Researcher: The target is a TNase-like domain-containing protein: MKQVYTIFLILIISTCCIDNIKQIYSPPIESESALVIKVIDGDTIDILKSGKTERVRLVGIDTPEPYSKNNEKKWNGLPDSHLRRWGVNAFNYTHERVYRKEVNISYDAIQGQKDEFGRTLAYIYINDKNINLELVQNGYARVYTEKKSDLYLKLIEAETKAKINKVGLWNYSFQDN

The starting minibinder is: MNFLDLLDVLGLDPYDVRQDFLEANGYPPDDKPDDDENEGERIATYSEFNDAMDALYERVMRALQ

Modelled complex:
Amino acid sequence: MKQVYTIFLILIISTCCIDNIKQIYSPPIESESALVIKVIDGDTIDILKSGKTERVRLVGIDTPEPYSKNNEKKWNGLPDSHLRRWGVNAFNYTHERVYRKEVNISYDAIQGQKDEFGRTLAYIYINDKNINLELVQNGYARVYTEKKSDLYLKLIEAETKAKINKVGLWNYSFQDN
Amino acid sequence: MNFLDLLDVLGLDPYDVRQDFLEANGYPPDDKPDDDENEGERIATYSEFNDAMDALYERVMRALQ
């Protein structure tokens, strides 16, 4: 047991050393890094970046409201009670995925870097996975269609697949008497 | 684990809990369907609600030790 952990630790250190060497000799990556310090809901988080707290709104997507009334027309007529449950699920998913982790941030050229409420509009990444896209792919979010984003077509493709395959919040059967 | 997990275990609807929080703190109810016009008001009260619920969750968890 102890010898096995020692061998694994040595191997992990060796790969990290190679990665660290690349960072030392490579030009800086244009993405920004920040620590997630709070999750407000499925599409809204607080980050600590350069000693300052920023509220980030995940650009291009919309998660259901977990403790407020949802506009059913934005959600293909899905009932508010179903949407609020999936708002809770989206909060929990985002919390498990990003809370207390370092993320990379990139901005949307079309929507800009700030909304009218002073929130930072961003895509966030963990290990090169776009979390905004991941939420749509797994049925935790719809595409925000009120204003297009750089990734609008990719997000729509993911949403369409999630709806067809009844993934996440799209897993709902309407009933007629 | 978070306060929403606690509410689920207790069988409490987060919507109802939030309405009670708003009333207790003198805020108007948040009972209109979400749209872009009411988003600013919702943003302002979400953070305060989450902070209060996180604090309550931590107190409950400590009490169960």

Modeller: All structures and binding effects discussed here are predicted by computation rather than measured.

Researcher: The first design changes leucine 4 to arginine and aspartate 5 to asparagine in helix 1, and aspartate 35 to proline in a loop. How does it fare?

Modeller: It ranks about the same as the start, which remains the working design. Arg4 keeps leucine's packing against target Val88 and Phe91, probably through its long carbon stem, but loses Tyr67. Asn5 has no steady partner. Pro35 gains packing on target Glu65 and Asn70, so gains and losses may cancel.

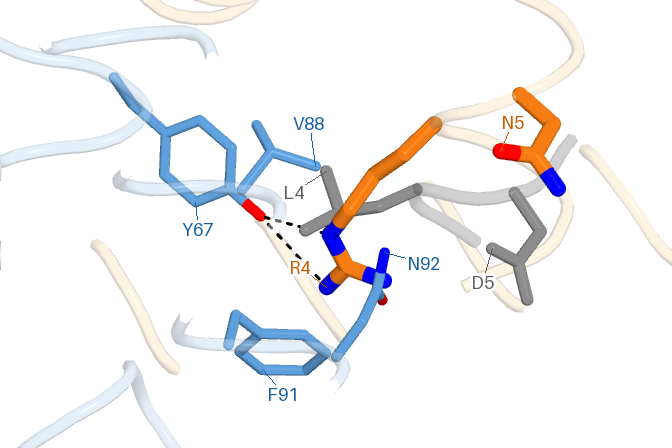
Leucine 4 to arginine and aspartate 5 to asparagine, with old side chains gray, new ones orange, and target Tyr67, Val88, Phe91 and Asn92 blue. Throughout, dashed lines are the polar contacts of just the one model drawn; the description keeps to bonds found in a majority of the models.

Researcher: What about phenylalanine 3 to tyrosine in helix 1, with glutamate 39 to alanine and glycine 40 to proline in helix 3?

Modeller: The calculation strongly disfavors it, and gives no reliable bound structure. Alanine cannot make Glu39's salt bridge to target Arg119, and proline may distort the helix, though neither cause is isolated.

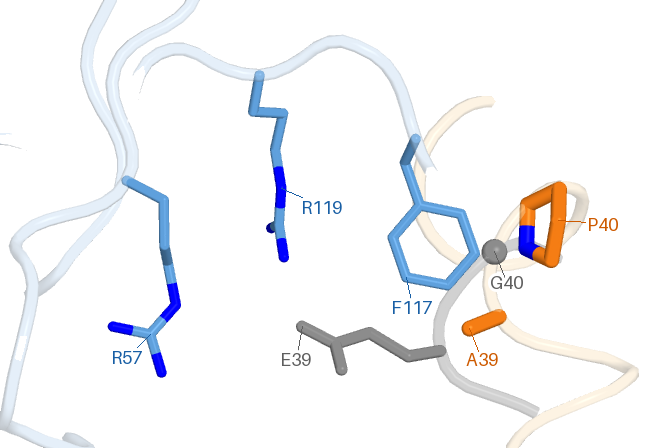
Glutamate 39 to alanine and glycine 40 to proline, overlaid on the earlier pose near target Phe117 and Arg119.

Researcher: And leucine 4 to methionine, loop aspartate 36 to proline, and phenylalanine 49 to valine in helix 3?

Modeller: That ranks far worse, with the binder's placement uncertain. In the working design, Leu4 and Phe49 both rest against target Tyr67. Valine may be too short to reach that ring, or proline may reshape the loop.

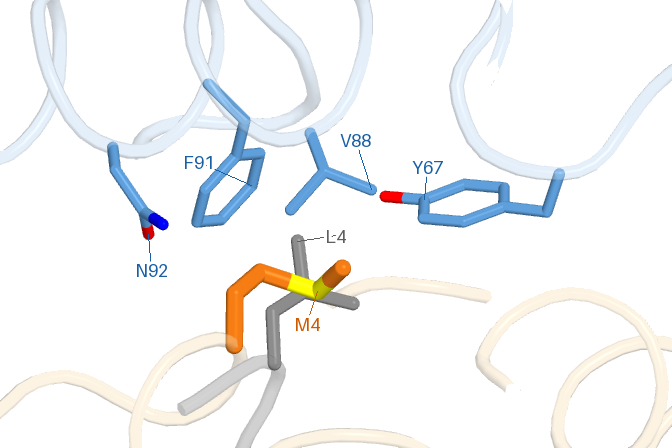
Leucine 4 to methionine, overlaid on the earlier pose beside target Tyr67, Val88 and Phe91.

Researcher: Next come loop aspartate 34 to glutamate and, in helix 3, arginine 42 to histidine and phenylalanine 49 to methionine.

Modeller: This design is predicted to bind more weakly, and its new contacts cannot be trusted. Binder Asp34 hydrogen-bonds to the backbone of target Lys69 and Asn71, while binder Arg42 and Phe49 lie against target Ser68 and Tyr67. All three substitutions could disturb the fit around that one target loop.

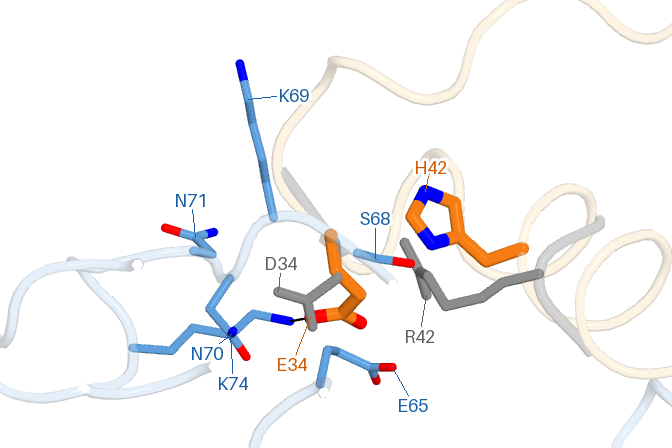
Aspartate 34 to glutamate and arginine 42 to histidine near target Glu65, Ser68, Lys69 and Asn71.

Researcher: Within helix 3, what of glutamate 39 to methionine, isoleucine 43 to arginine and tyrosine 46 to threonine?

Modeller: A large predicted loss, without a dependable pose. Binder Tyr46 lies against target Ile40 and Tyr67 and hydrogen-bonds to Glu65 and Ser68, a span threonine probably cannot cover. The other substitutions remove a negative charge and add a positive one near target Arg119, which may repel it.

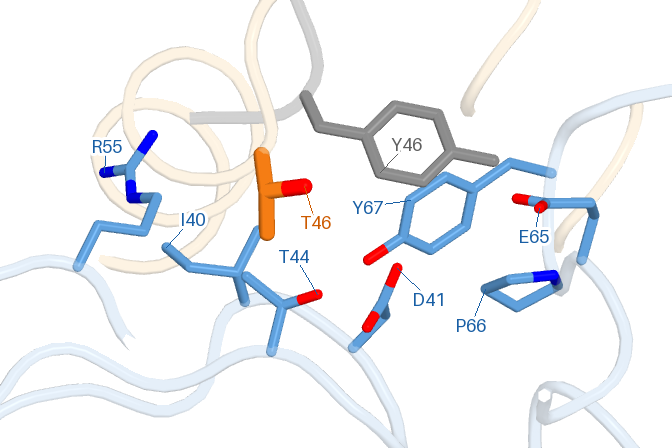
Tyrosine 46 to threonine, overlaid on the earlier pose among target Ile40, Glu65 and Tyr67.

Researcher: How about leucine 4 to histidine, with tyrosine 15 to phenylalanine and leucine 22 to arginine in helix 2?

Modeller: It ranks better and becomes the working design. His4 keeps the packing on target Tyr67, Val88 and Phe91 and adds a hydrogen bond to Tyr67, suggesting that a polar ring suits this patch. Phe15 retains target Ser68 and Arg84 and also reaches Tyr67, while Arg22 makes no lasting contact. Elsewhere, binder Glu39 gains a salt bridge to target Arg57. No substitution can be credited alone.

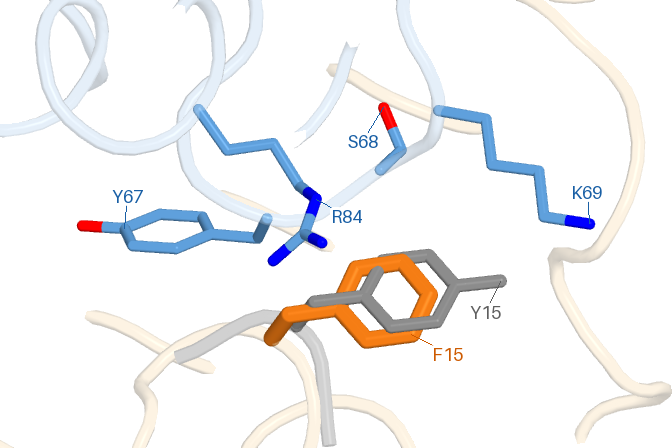
Tyrosine 15 to phenylalanine beside target Tyr67, Ser68 and Arg84.

Researcher: Then methionine 1 to glutamine at the N-terminus, arginine 42 to lysine and phenylalanine 49 to glutamate?

Modeller: Predicted binding is much worse, and no clear arrangement emerges. Met1 has no steady contact to lose. Lysine might preserve Arg42's salt bridge to target Glu65, but glutamate seems a poor replacement for a ring lying against target Tyr67.

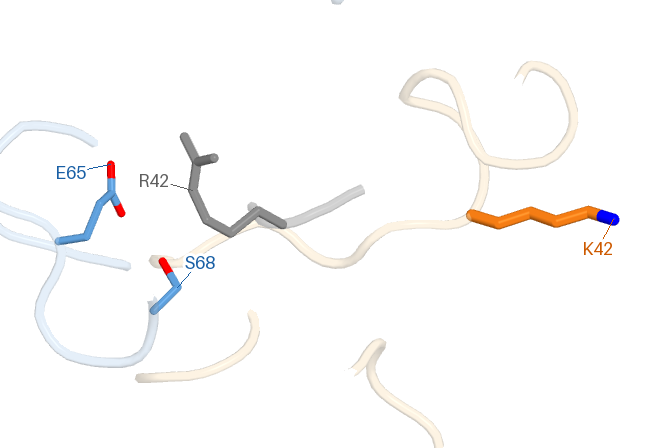
Arginine 42 to lysine, overlaid on the earlier pose near target Glu65 and Ser68.

Researcher: What happens with arginine 18 to tyrosine in helix 2, plus glutamate 39 to aspartate and alanine 44 to aspartate in helix 3?

Modeller: It is predicted to bind much more tightly, and all three join the working design. Asp44 forms a salt bridge with target Arg55, which alanine only grazes. Tyr18 packs against target Tyr67, and although arginine's hydrogen bond to that backbone goes, binder Gln19 supplies one. Asp39 keeps target Phe117 and Arg119, but loses Arg57 and sits near the like-charged Glu65. The new charge pair at 44 is a plausible contributor, though it is not tested alone.

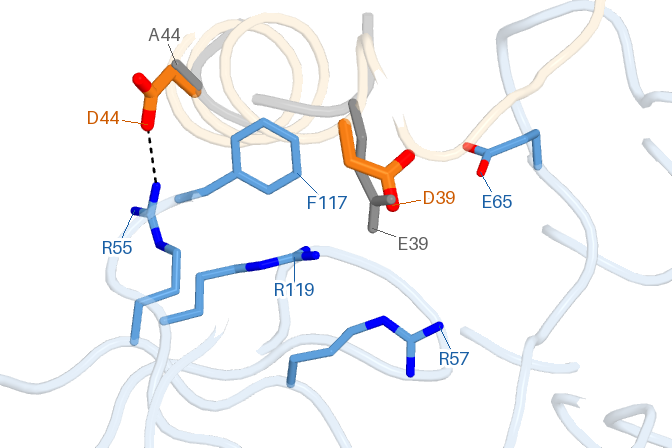
Glutamate 39 to aspartate and alanine 44 to aspartate with target Arg55, Arg57, Phe117 and Arg119.

Researcher: Take asparagine 2 to threonine in the opening loop, phenylalanine 15 to glutamine and tyrosine 18 to valine.

Modeller: That ranks far worse, which the contacts only partly explain. Thr2 keeps asparagine's partners, and Gln15 trades target Ser68 for a hydrogen bond to Arg84. Gln15 and Val18 still touch target Tyr67, but may cover it less well than two rings do, and binder Gln19 loses its bond there.

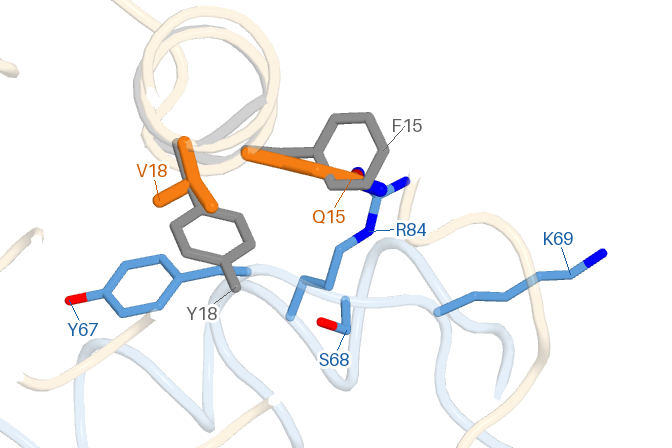
Phenylalanine 15 to glutamine and tyrosine 18 to valine near target Tyr67 and Arg84, with the old binder overlaid on the new pose.

Researcher: And asparagine 2 to glycine, phenylalanine 15 to isoleucine and glycine 40 to serine?

Modeller: Strongly disfavored by the calculation. Gly2 gives up the packing on target Phe91 and the hydrogen bond to Asn92. Ile15 holds target Arg84 but loses Tyr67 and Ser68, perhaps because it lacks the ring's reach. Ser40's packing against target Phe117 apparently does not compensate.

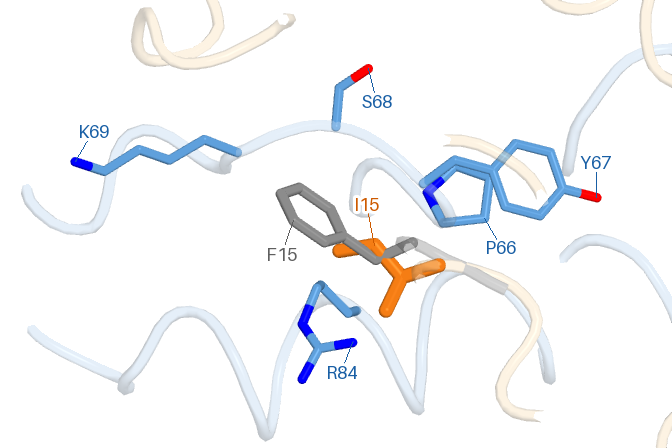
Phenylalanine 15 to isoleucine beside target Tyr67, Ser68 and Arg84.

Researcher: What about tyrosine 18 to isoleucine, with arginine 42 to leucine and serine 47 to aspartate in helix 3?

Modeller: The predicted loss is large. Ile18 still meets target Tyr67, but Leu42 loses arginine's hydrogen bond to target Ser68. Asp47 turns serine's hydrogen bonds with target Lys38 and Arg55 into salt bridges, yet leaves Ile40 and approaches target Asp46. Repulsion there may offset the new pairs.

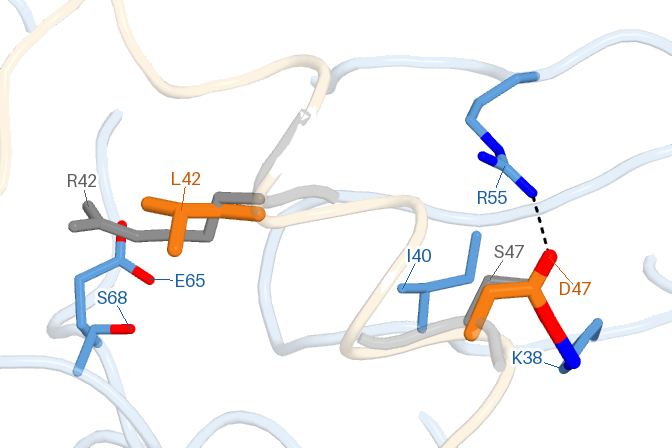
Serine 47 to aspartate and arginine 42 to leucine with target Lys38, Arg55 and Ser68.

Researcher: Suppose we change phenylalanine 15 to tyrosine, plus isoleucine 43 to proline and threonine 45 to isoleucine in helix 3.

Modeller: The design ranks worse. Tyr15 has the same partners as phenylalanine, and position 45 has no steady contact either way. Pro43 exchanges packing on target Ile40 and Thr44 for Arg55, while binder Ser47 and Asn50 each lose a hydrogen bond. That suggests proline unsettles this helix.

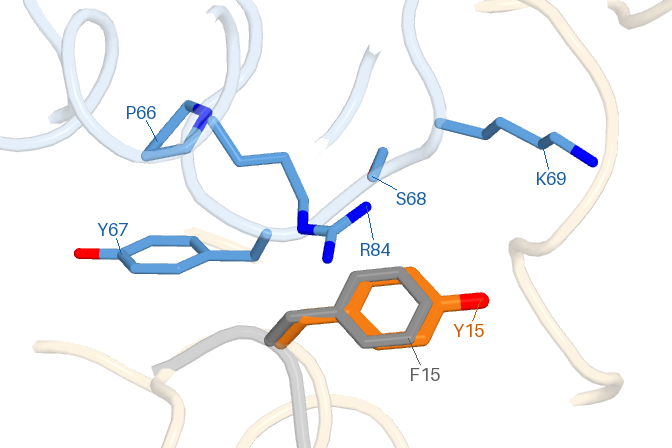
Phenylalanine 15 to tyrosine near target Tyr67, Ser68 and Arg84.

Researcher: In the loops, what of asparagine 2 to serine, aspartate 30 to glutamate and glutamate 37 to aspartate?

Modeller: It is predicted to bind far more weakly, with no trustworthy placement. Binder Asn2 and Asp30 hydrogen-bond to target Asn92 and Ser68 respectively, while Glu37 only brushes target Phe117. Those bonds may depend on side-chain length, but the size of the loss is unexplained.

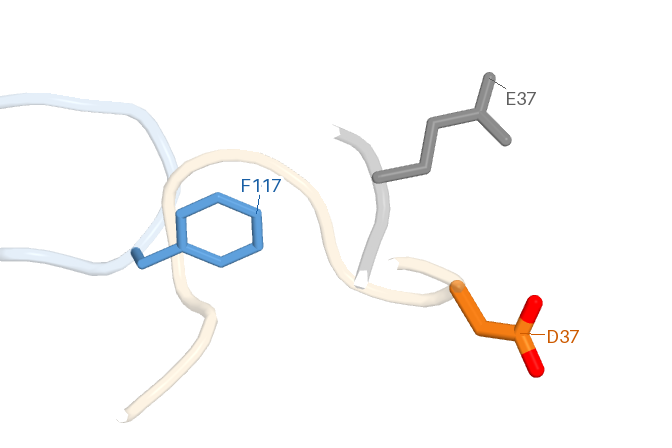
Glutamate 37 to aspartate, overlaid on the earlier pose beside target Phe117.

Researcher: Next are histidine 4 to serine, aspartate 36 to methionine and serine 47 to aspartate.

Modeller: Together they rank far worse. Ser4 bonds to target Asn92 but abandons Tyr67, Val88 and Phe91. Met36 stays against target Tyr144, without aspartate's hydrogen bond to it or salt bridge to target Lys74. Asp47 again pairs with target Lys38 and Arg55 while nearing Asp46. Any of the three could contribute.

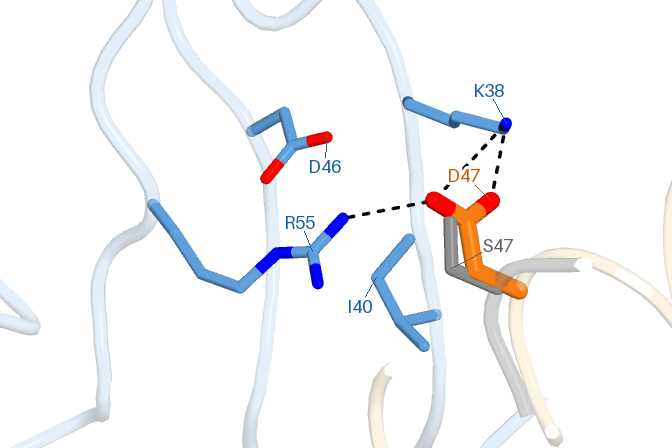
Serine 47 to aspartate among target Lys38, Ile40, Asp46 and Arg55.

Researcher: How do glycine 40 to aspartate, isoleucine 43 to aspartate and valine 60 to isoleucine fare, all in helix 3?

Modeller: They are disfavored by the calculation. Asp40 leans on target Phe117, and Ile60 has no stable partner. Asp43 gains a salt bridge to target Arg119, but loses Ile40 and Thr44 and lies close to target Asp41. A nonpolar side chain seems better suited to that spot.

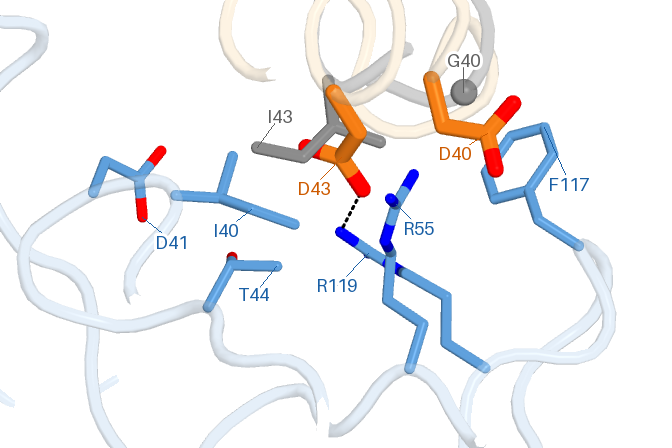
Isoleucine 43 to aspartate and glycine 40 to aspartate with target Ile40, Asp41, Phe117 and Arg119.

Researcher: And the loop substitutions aspartate 30 to asparagine, aspartate 31 to glutamine and aspartate 34 to glutamine?

Modeller: Predicted binding is essentially unchanged, so the working design stays. Asn30 keeps the hydrogen bond to target Ser68, and position 31 remains peripheral. Gln34 preserves the backbone bond to target Lys69 while removing a negative charge near Asp62 and Glu65. The hydrogen bonds may matter more than charge here.

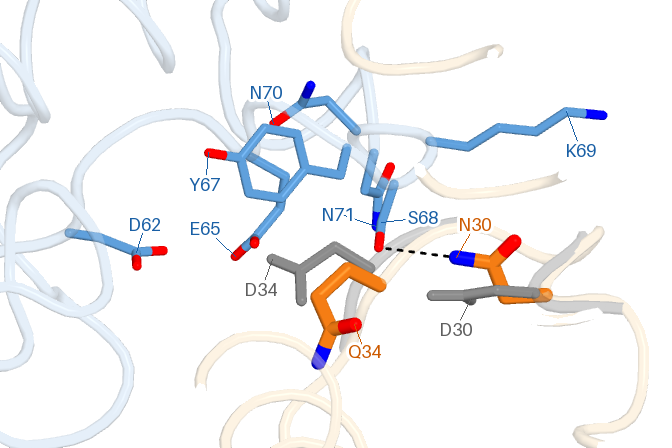
Aspartate 34 to glutamine and aspartate 30 to asparagine near target Asp62, Glu65, Ser68 and Lys69.

Researcher: What about tyrosine 18 to phenylalanine, aspartate 35 to threonine and, in helix 3, asparagine 50 to leucine?

Modeller: A large predicted loss, with the complex too uncertain to read. Binder Asn50 hydrogen-bonds to the backbone of target Val39 and Ile40, which leucine's side chain cannot do. That is a likely cause, since phenylalanine keeps Tyr18's ring and Asp35 hardly meets the target, but the missing hydroxyl could matter too.

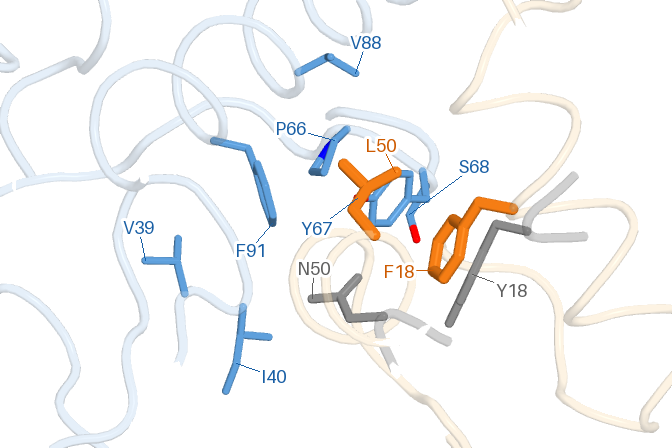
Asparagine 50 to leucine and tyrosine 18 to phenylalanine, overlaid on the earlier pose near target Val39, Ile40 and Tyr67.

Researcher: And aspartate 35 to proline, glycine 40 to isoleucine and serine 47 to glutamine?

Modeller: That is predicted to bind worse. Pro35 stays marginal, and the binder's new Ile40 packs against target Phe117 and Arg119. Gln47 keeps a hydrogen bond to target Arg55 but loses serine's contacts with target Lys38 and Ile40, suggesting that a small side chain fits better there.

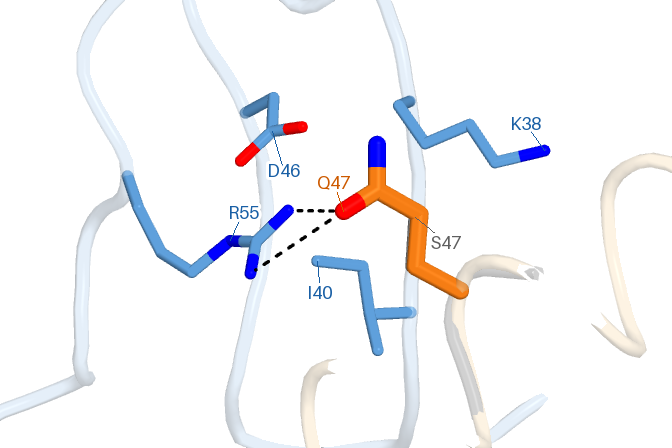
Serine 47 to glutamine beside target Lys38, Ile40 and Arg55.

Researcher: Which design is best overall?

Modeller: The working design, which ranks far better than the start and has a confidently predicted interface. It carries leucine 4 to histidine, tyrosine 15 to phenylalanine, arginine 18 to tyrosine, leucine 22 to arginine, glutamate 39 to aspartate and alanine 44 to aspartate.

Its sequence is: MNFHDLLDVLGLDPFDVYQDFREANGYPPDDKPDDDENDGERIDTYSEFNDAMDALYERVMRALQ

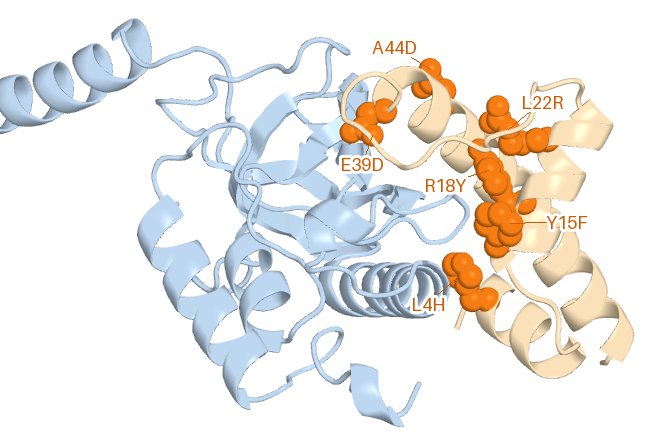
The final complex, with the target pale blue, the binder pale orange and side chains that differ from the start as orange spheres.

Researcher: What does this target want from a binder?

Modeller: The predictions favor rings around target Tyr67, supplied by binder His4, Phe15, Tyr18, Tyr46 and Phe49. They favor acids at binder positions 36, 39, 44 and 51, facing target Lys74, Arg119, Arg55 and Lys38 respectively. Along the target strand from Lys38 to Ile40, they favor a nonpolar Ile43, a small polar Ser47 and an Asn50 that bonds to the backbone. Binder Asn2 and Arg42 add hydrogen bonds to target Asn92 and Ser68, while neutral amides appear tolerated at 30, 31 and 34.

Because the substitutions come in groups, each preference is an inference. Still, the predictions argue against swapping those rings for small or branched side chains, putting proline in helix 3, enlarging Gly40, or placing acids at 43 and 47, where the target's positive charges have negative neighbors.